Fitting a nanobody to a mixed surface of helix and strand

A surface that mixes charged, polar and oily groups poses a chemical problem: a binder must cover the oily parts without stranding the polar ones away from water. Here the target was an ABM domain-containing protein from Pseudomonadota, and the site combined a helical face with a neighboring loop and strand.

Target sequence: MFVLLVELQADQGRSEELESLLRSLVALAEHEPGTLFYAVQRPQVETDTFVLYEYYEDKAAWETHMNSEPVQNKIKCFESLLKVSPKIIFHDVVSATAISNGPRT

Starting nanobody: QVQLVESGGGLVQPGGSLRLSCAASGFTISDNFMGWYRQAPGKQRELVARFSSSGRTGYADSVKGRFTISGDNAKNTVYLQMNSLKPEDTAVYYCNAQIFRGDGIAYLEMYWGQGTQVTVSS

Folding the sequences together gives this model.
């Protein structure tokens, strides 16, 4: 399993646009066979911050996601919407339950 | 300092070929995602091809079978071989790098070249 946490900080006044973009990324991820879980959430404290949890079968599945045309058409918009570069933390899985409630194709 | 310098654009007849080059400096292409985008007049910039460090590629449907992206790690250069060119391929072509910078915690940085014009006309 290949796992990363992504933190995105919307530029001032751009949180709604960023959320809409991120919802479209979730919709794309629903149809990616190697993408096991793709979740967008916000800290409960009011912020312009979004946090993504991304779980892939392996690194090759993540690279397939990153090489996808529709995904990259969304990611290029980050340049105008974000206050700072996306922060990414790659993780080793220590233990996890089964992922059973993912999107259906 | 990250730099991307495109070359190889020009005027070509329909059915012709061109090879674009993107010379990279300030980072190693073998460790990052590289790609080609294009922008036709009055249109949004769109993905053409991408290349990952593992050798995985992605292509826009409109160019599959005609265009090939490749890398030369020794020259730190990415290429786009463009065959069977059509008038709709006319655009400015941009090299793109998506670089994961940092130690422990990574930051995704995006860089663009200045572009090279490709014109396909009869």
């Amino acid at each position: 399993m290949f796992v990363l946490l992504v933190e995105l900080q919307a530029d001032q006044g751009r949180s709604e646009e960023l959320e809409s973009l991120l919802r479209s990324l979730v919709a794309l991820a629903e149809h990616e066979p190697g993408t096991l879980f793709y979740a967008v959430q916000r800290p409960q404290v009011e912020t312009d911050t979004f946090v993504l949890y991304e779980y892939y079968e392996d690194k090759a599945a993540w690279e397939t996601h990153m090489n996808s045309e529709p995904v990259q058409n969304k990611i290029k918009c980050f340049e105008s919407l974000l206050k700072v570069s996306p922060k990414i933390i790659f993780h080793d899985v220590v233990s996890a339950t089964a992922i059973s409630n993912g999107p259906r194709t | 300092q990250v730099q991307l310098v495109e070359s190889g654009g020009g005027l070509v007849q329909p059915g012709g070929s061109l090879r674009l080059s993107c010379a990279a400096s300030g980072f190693t292409i073998s460790d990052n995602f590289m790609g080609w985008y294009r922008q036709a007049p009055g249109k949004q910039r769109e993905l053409v091809a991408r290349f990952s460090s593992s050798g995985r590629t992605g292509y826009a449907d409109s160019v599959k079978g005609r265009f090939t992206i490749s890398g030369d790690n020794a020259k730190n250069t990415v290429y786009l071989q463009m065959n069977s060119l059509k008038p709709e391929d006319t655009a400015v072509y941009y090299c793109n790098a998506q670089i994961f910078r940092g130690d422990g915690i990574a930051y995704l940085e995006m860089y663009w070249g200045q572009g090279t014009q490709v014109t396909v006309s009869s």

Numbering runs sequentially along each chain, without an antibody scheme. All structures were computed, and every effect came from comparing predicted interfaces, with nothing measured. Each mutant was made from the best design so far, called the parent, and compared with it. Changes were always in the binder.

The first mutant, with glutamate in place of Asn96 in CDR3, was predicted to engage the target more strongly than the parent did. Neither residue made a lasting target contact, so the gain had no direct explanation, although binder Glu46 no longer sat near the like charge of target Glu69. This mutant became the parent.

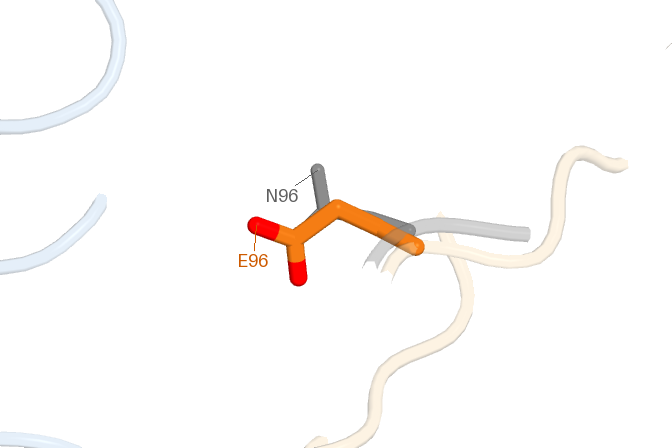
Glutamate in place of Asn96, with no target residue near enough to draw; close-ups show old side chains in gray, new ones in orange and target residues in blue. These views use one predicted model apiece and draw its polar contacts as dashes; the text follows the consensus of the predictions, so the two can differ.

With tyrosine in place of Arg50 in CDR2, predicted binding fell sharply. The arginine had hydrogen-bonded to the backbone of target Met66 and lain against Asn67 and Gln72. The mutant could not be placed reliably on the target, which suggested that a rigid ring was a poor substitute for a long, flexible hydrogen-bond donor. Arg50 stayed.

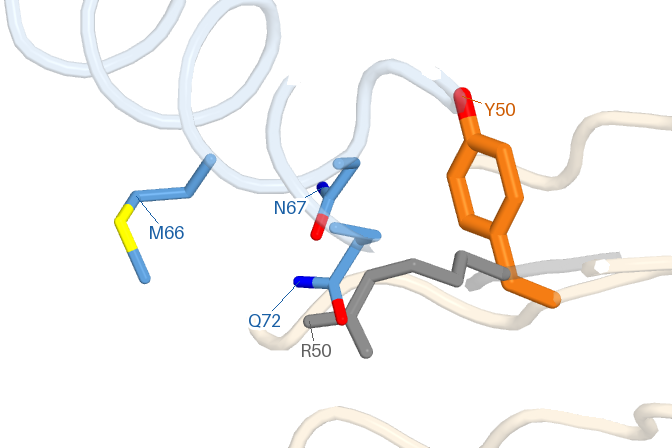
Tyrosine in place of Arg50, beside target Met66, Asn67 and Gln72.

Computationally, the binder carrying phenylalanine in place of Ala106 in CDR3 bound more favorably than the parent. The backbone hydrogen bond to target Ile88 survived, and the new ring reached target Phe90. It probably covered oily surface that a methyl group had left open. The change was carried forward.

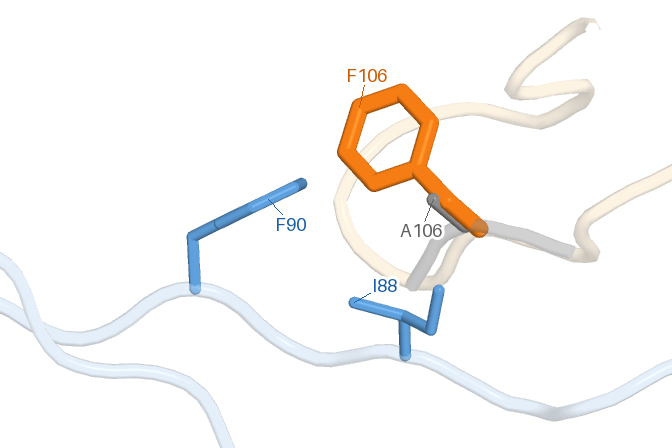
Phenylalanine in place of Ala106, beside target Ile88 and Phe90.

Carrying both glutamate in place of Ile105 and phenylalanine in place of Tyr107, the modelled complex appeared about as stable as the parent's. Position 105 kept its contact with target Ile89 but lost Lys87, while the ring at 107 still rested on Lys87. The tyrosine hydroxyl seemed dispensable, though the two effects could have cancelled. Neither change was kept.

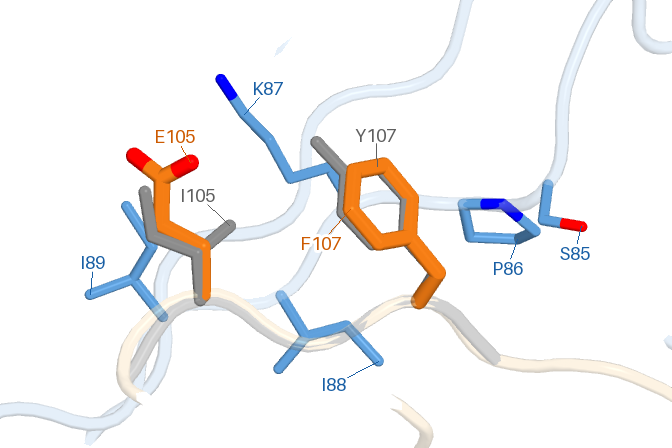
Glutamate in place of Ile105 and phenylalanine in place of Tyr107, along target Ser85 to Ile89.

Predicted affinity decreased with isoleucine in place of Leu108 in CDR3. The backbone bond to target Pro86 remained and another formed to Ser85, but the side chain shifted from Pro86 to Ile88. Isoleucine branches closer to the backbone, and that shape presumably fitted less well. Leucine was retained.

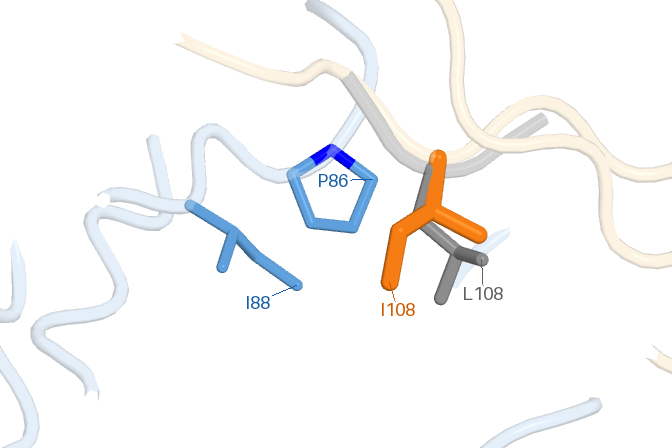
Isoleucine in place of Leu108, beside target Pro86 and Ile88.

The mutant with histidine in place of Glu109 in CDR3 was predicted to engage the target about as strongly as the parent did. Glutamate had only grazed target Ser85, whereas histidine hydrogen-bonded to it. Such a bond may merely replace one to water, and the change was set aside.

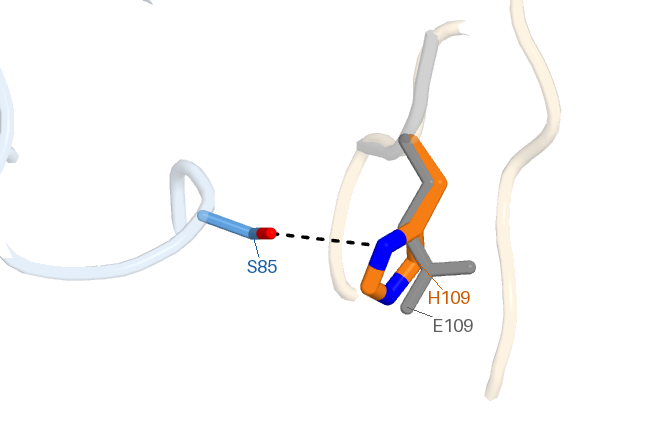
Histidine in place of Glu109, beside target Ser85.

With valine in place of Gly58 in CDR2 and alanine in place of Phe106, predicted binding went down. Valine made fuller contact with target Asn67, but binder Arg56 lost its hold on Glu63 and Asn67, and position 106 no longer reached Phe90. The earlier comparison at 106 made the missing ring a likely contributor; the valine's own effect was unknown. Both changes were dropped.

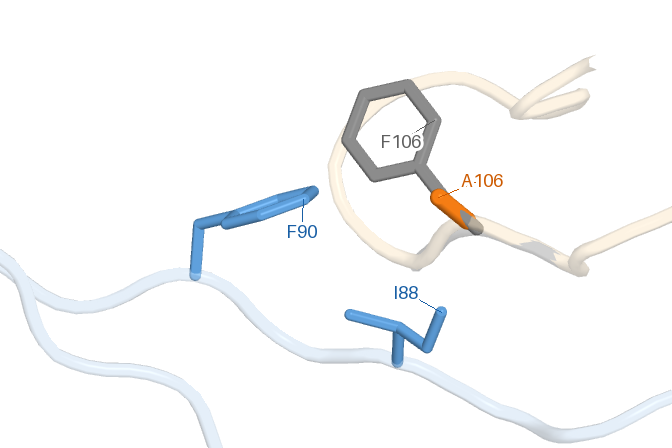
Alanine in place of Phe106, beside target Ile88 and Phe90.

In the calculation, the binder carrying alanine in place of Tyr59 in CDR2 bound comparably to the parent. The tyrosine had only brushed target Glu69, so losing the ring apparently cost little. The parent stood.

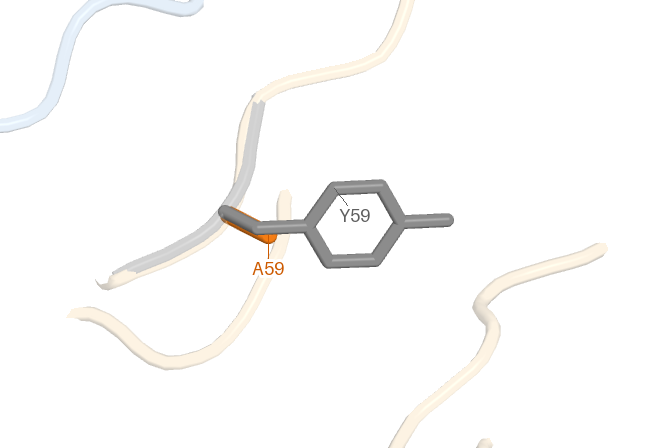
Alanine in place of Tyr59, with no target residue near enough to draw.

Carrying isoleucine in place of Phe33 in CDR1, the modelled complex appeared far less stable than the parent's. The ring had spanned target Trp62, Glu63, Met66 and Asn67, while isoleucine reached only Met66. Binder Arg50 also lost its bond to the Met66 backbone, and Ser52 let go of Glu63. The broad, flat ring seemed to seat this whole region on the helix, and it stayed.

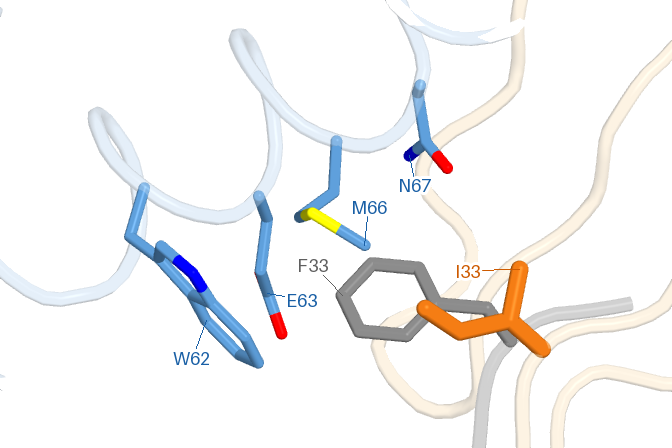
Isoleucine in place of Phe33, beside target Trp62, Glu63, Met66 and Asn67.

Expected affinity was maintained with glutamine in place of Glu109. Both side chains merely skimmed target Ser85, so the charge here seemed unimportant. The change was not adopted.

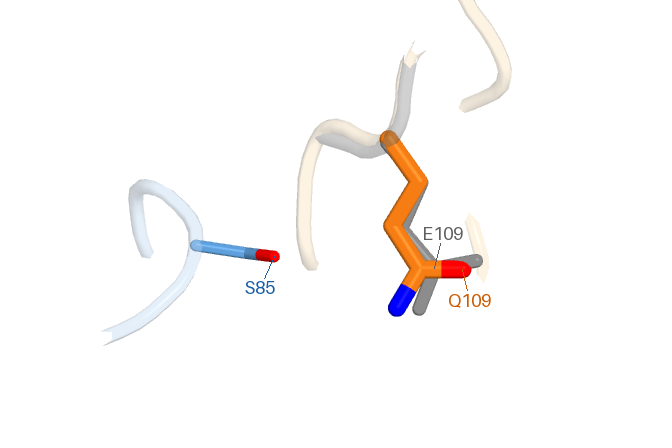
Glutamine in place of Glu109, beside target Ser85.

The mutant with glutamate in place of Ser52 in CDR2 was predicted to engage the target less strongly than the parent did. Serine had hydrogen-bonded to target Glu63; glutamate bonded to Asn67 instead and brought a negative charge close to Glu63. Binder Arg50 and Arg56 lost their bonds to Met66 and Asn67, respectively. Repulsion and crowding probably outweighed a new salt bridge between binder Glu96 and target Lys76, and the mutant was discarded.

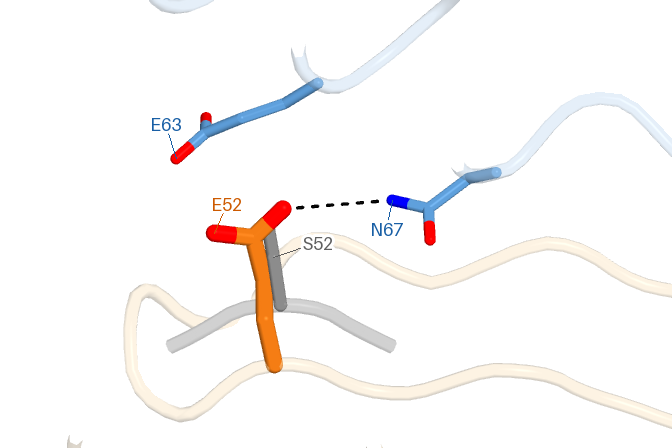
Glutamate in place of Ser52, beside target Glu63 and Asn67.

With tryptophan in place of Phe51 in CDR2, predicted binding went up. Either ring made only glancing contact with target Asn67, but neighboring binder Ser52 gained a hydrogen bond to that residue. The larger ring may have acted indirectly, by adjusting the loop. This mutant became the parent.

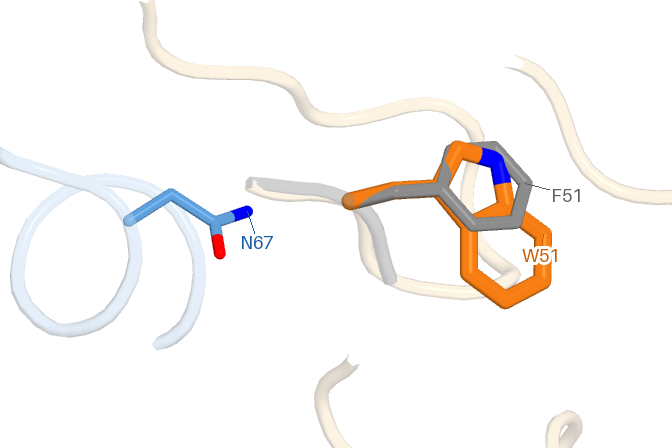
Tryptophan in place of Phe51, near target Asn67.

Computationally, histidine in place of Glu109, now in this newer parent, left binding comparable. The hydrogen bond to target Ser85 formed again, and again brought no evident benefit. Glutamate remained.

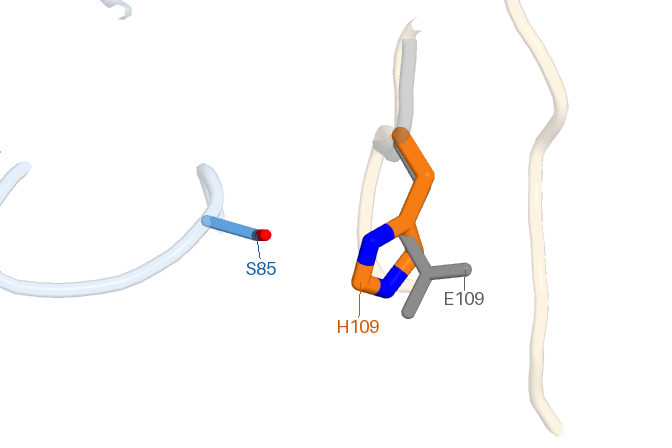
Histidine in place of Glu109 in the newer parent, beside target Ser85.

Carrying glutamate in place of Gln98 in CDR3, the modelled complex appeared about as stable as the parent's. A hydrogen bond to target Gln72 gave way to a salt bridge with Lys76, while binder Tyr37 and Arg50 took up bonds to Gln72. The exchange of polar partners looked roughly even, and was not kept.

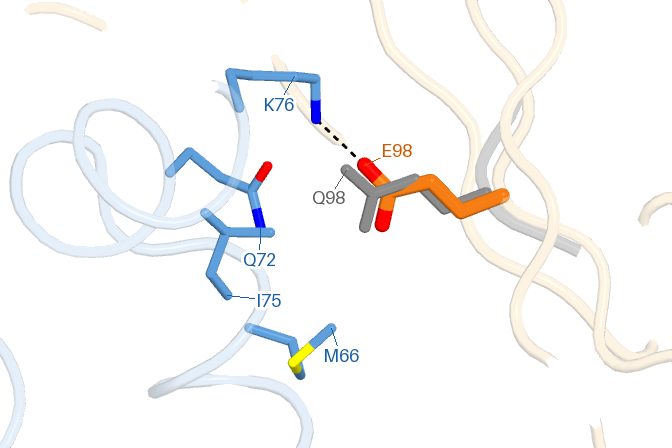
Glutamate in place of Gln98, among target Met66, Gln72, Ile75 and Lys76.

Predicted affinity increased with valines in place of both Ser52 and Arg56 in CDR2. Val52 gave up the serine's hydrogen bonds to target Glu63 and Asn67 but still lay against Glu63. Val56 kept that position's contact with Glu63 and its backbone bond to Asn67, and added Thr64; binder Arg50 also bonded to Asn67. Compact nonpolar groups may have fitted snugly against the carbon atoms of these polar residues. Neither valine could be credited alone, and both were carried forward.

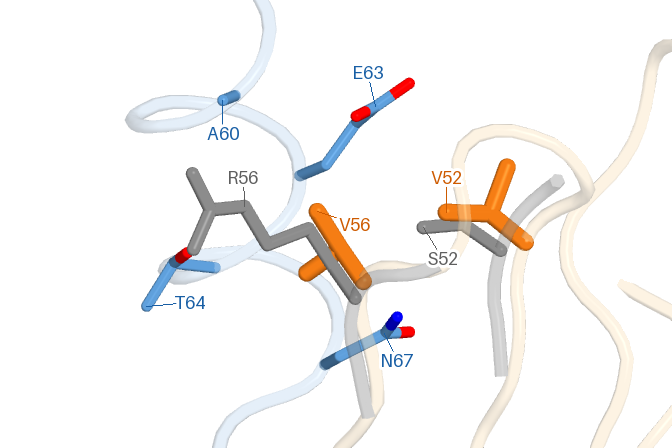
Valines in place of Ser52 and Arg56, beside target Ala60, Glu63, Thr64 and Asn67.

The mutant with glutamate in place of Tyr107 in CDR3 was predicted to engage the target less strongly than the parent did. The ring had rested on target Lys87, whereas glutamate only brushed Ser85, Pro86 and Lys87, forming no salt bridge. Binder Arg50 also lost its bond to the Met66 backbone. Given the earlier tolerance of phenylalanine, a ring along the lysine's carbon chain seemed more useful than an opposite charge. Tyrosine stayed.

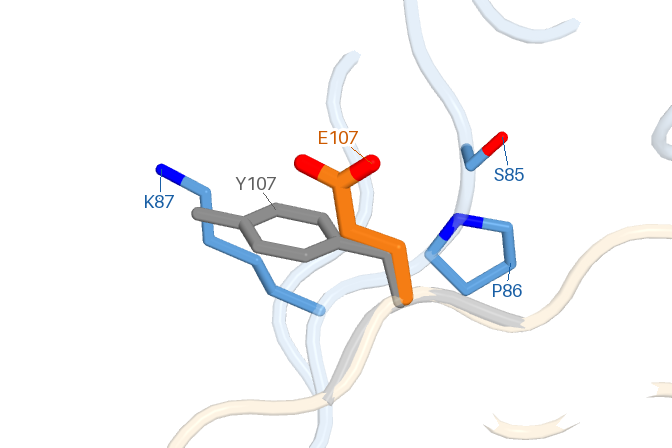
Glutamate in place of Tyr107, near target Ser85, Pro86 and Lys87.

With valine in place of Met110 in CDR3, predicted binding stayed put. The shorter side chain lost contact with target Lys76 and Glu79. Binder Tyr37 and Glu96, by now both paired with Lys76, released it, while the backbone of binder Arg45 bonded to it instead. The contacts did not clearly explain why so much loss was tolerated. The parent was retained.

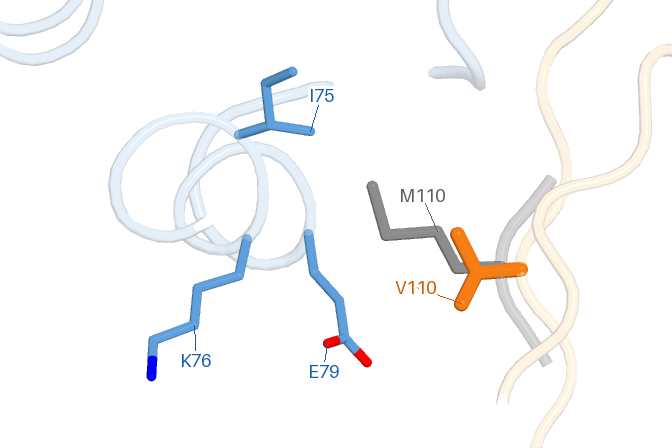
Valine in place of Met110, near target Ile75, Lys76 and Glu79.

In the calculation, the binder carrying aspartate in place of Glu96 bound comparably to the parent. The shorter acid preserved the salt bridge with target Lys76, although binder Tyr37 lost its hydrogen bond there. Either length apparently served, and glutamate was kept.

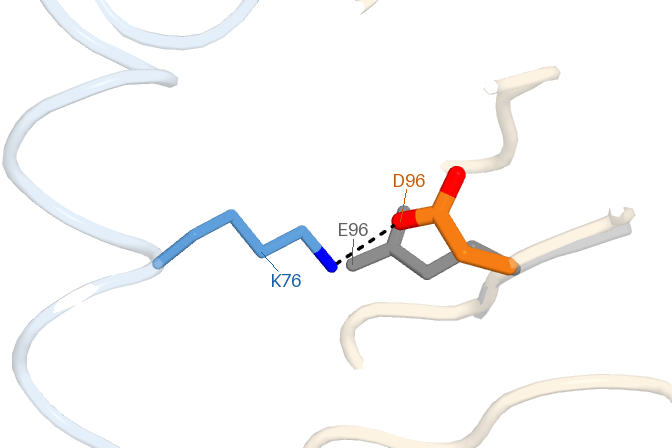
Aspartate in place of Glu96, beside target Lys76.

The best design overall therefore carried Trp51, Val52, Val56, Glu96 and Phe106. It was predicted to bind far better than the starting nanobody, with a confidently modelled interface.

Final sequence: QVQLVESGGGLVQPGGSLRLSCAASGFTISDNFMGWYRQAPGKQRELVARWVSSGVTGYADSVKGRFTISGDNAKNTVYLQMNSLKPEDTAVYYCEAQIFRGDGIFYLEMYWGQGTQVTVSS

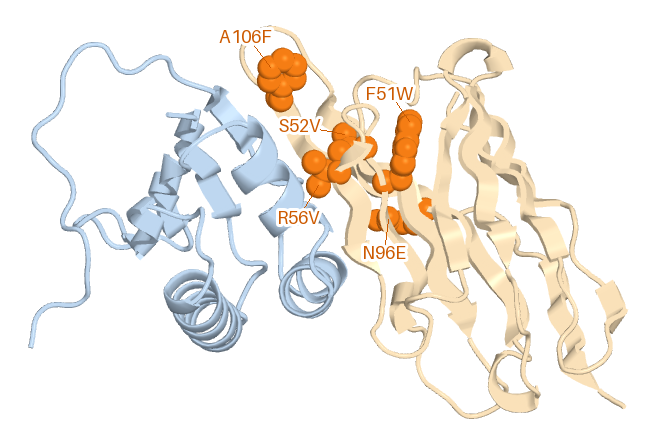
The final complex, with the target pale blue, the binder pale orange and side chains that differ from the start as orange spheres.

On the helical face, the predictions favored an aromatic ring at binder position 33, over target Trp62 and Met66, and arginine at 50, bonded to the Met66 backbone. They also favored valines together at 52 and 56 near Glu63, tryptophan at 51, and an acid at 96 near Lys76, though its salt bridge was not essential. Along the loop and strand, the favored CDR3 kept its backbone bonds to target Pro86 and Ile88, with phenylalanine at 106 against Phe90, a ring at 107 against Lys87 and leucine at 108. Binder Phe100, never varied, linked the two regions.

Positions 59, 98, 109 and 110 tolerated the changes tried. The predictions argued against tyrosine at 50, isoleucine at 33 or 108 and glutamate at 52 or 107, and against assuming that an extra hydrogen bond or salt bridge would help by itself.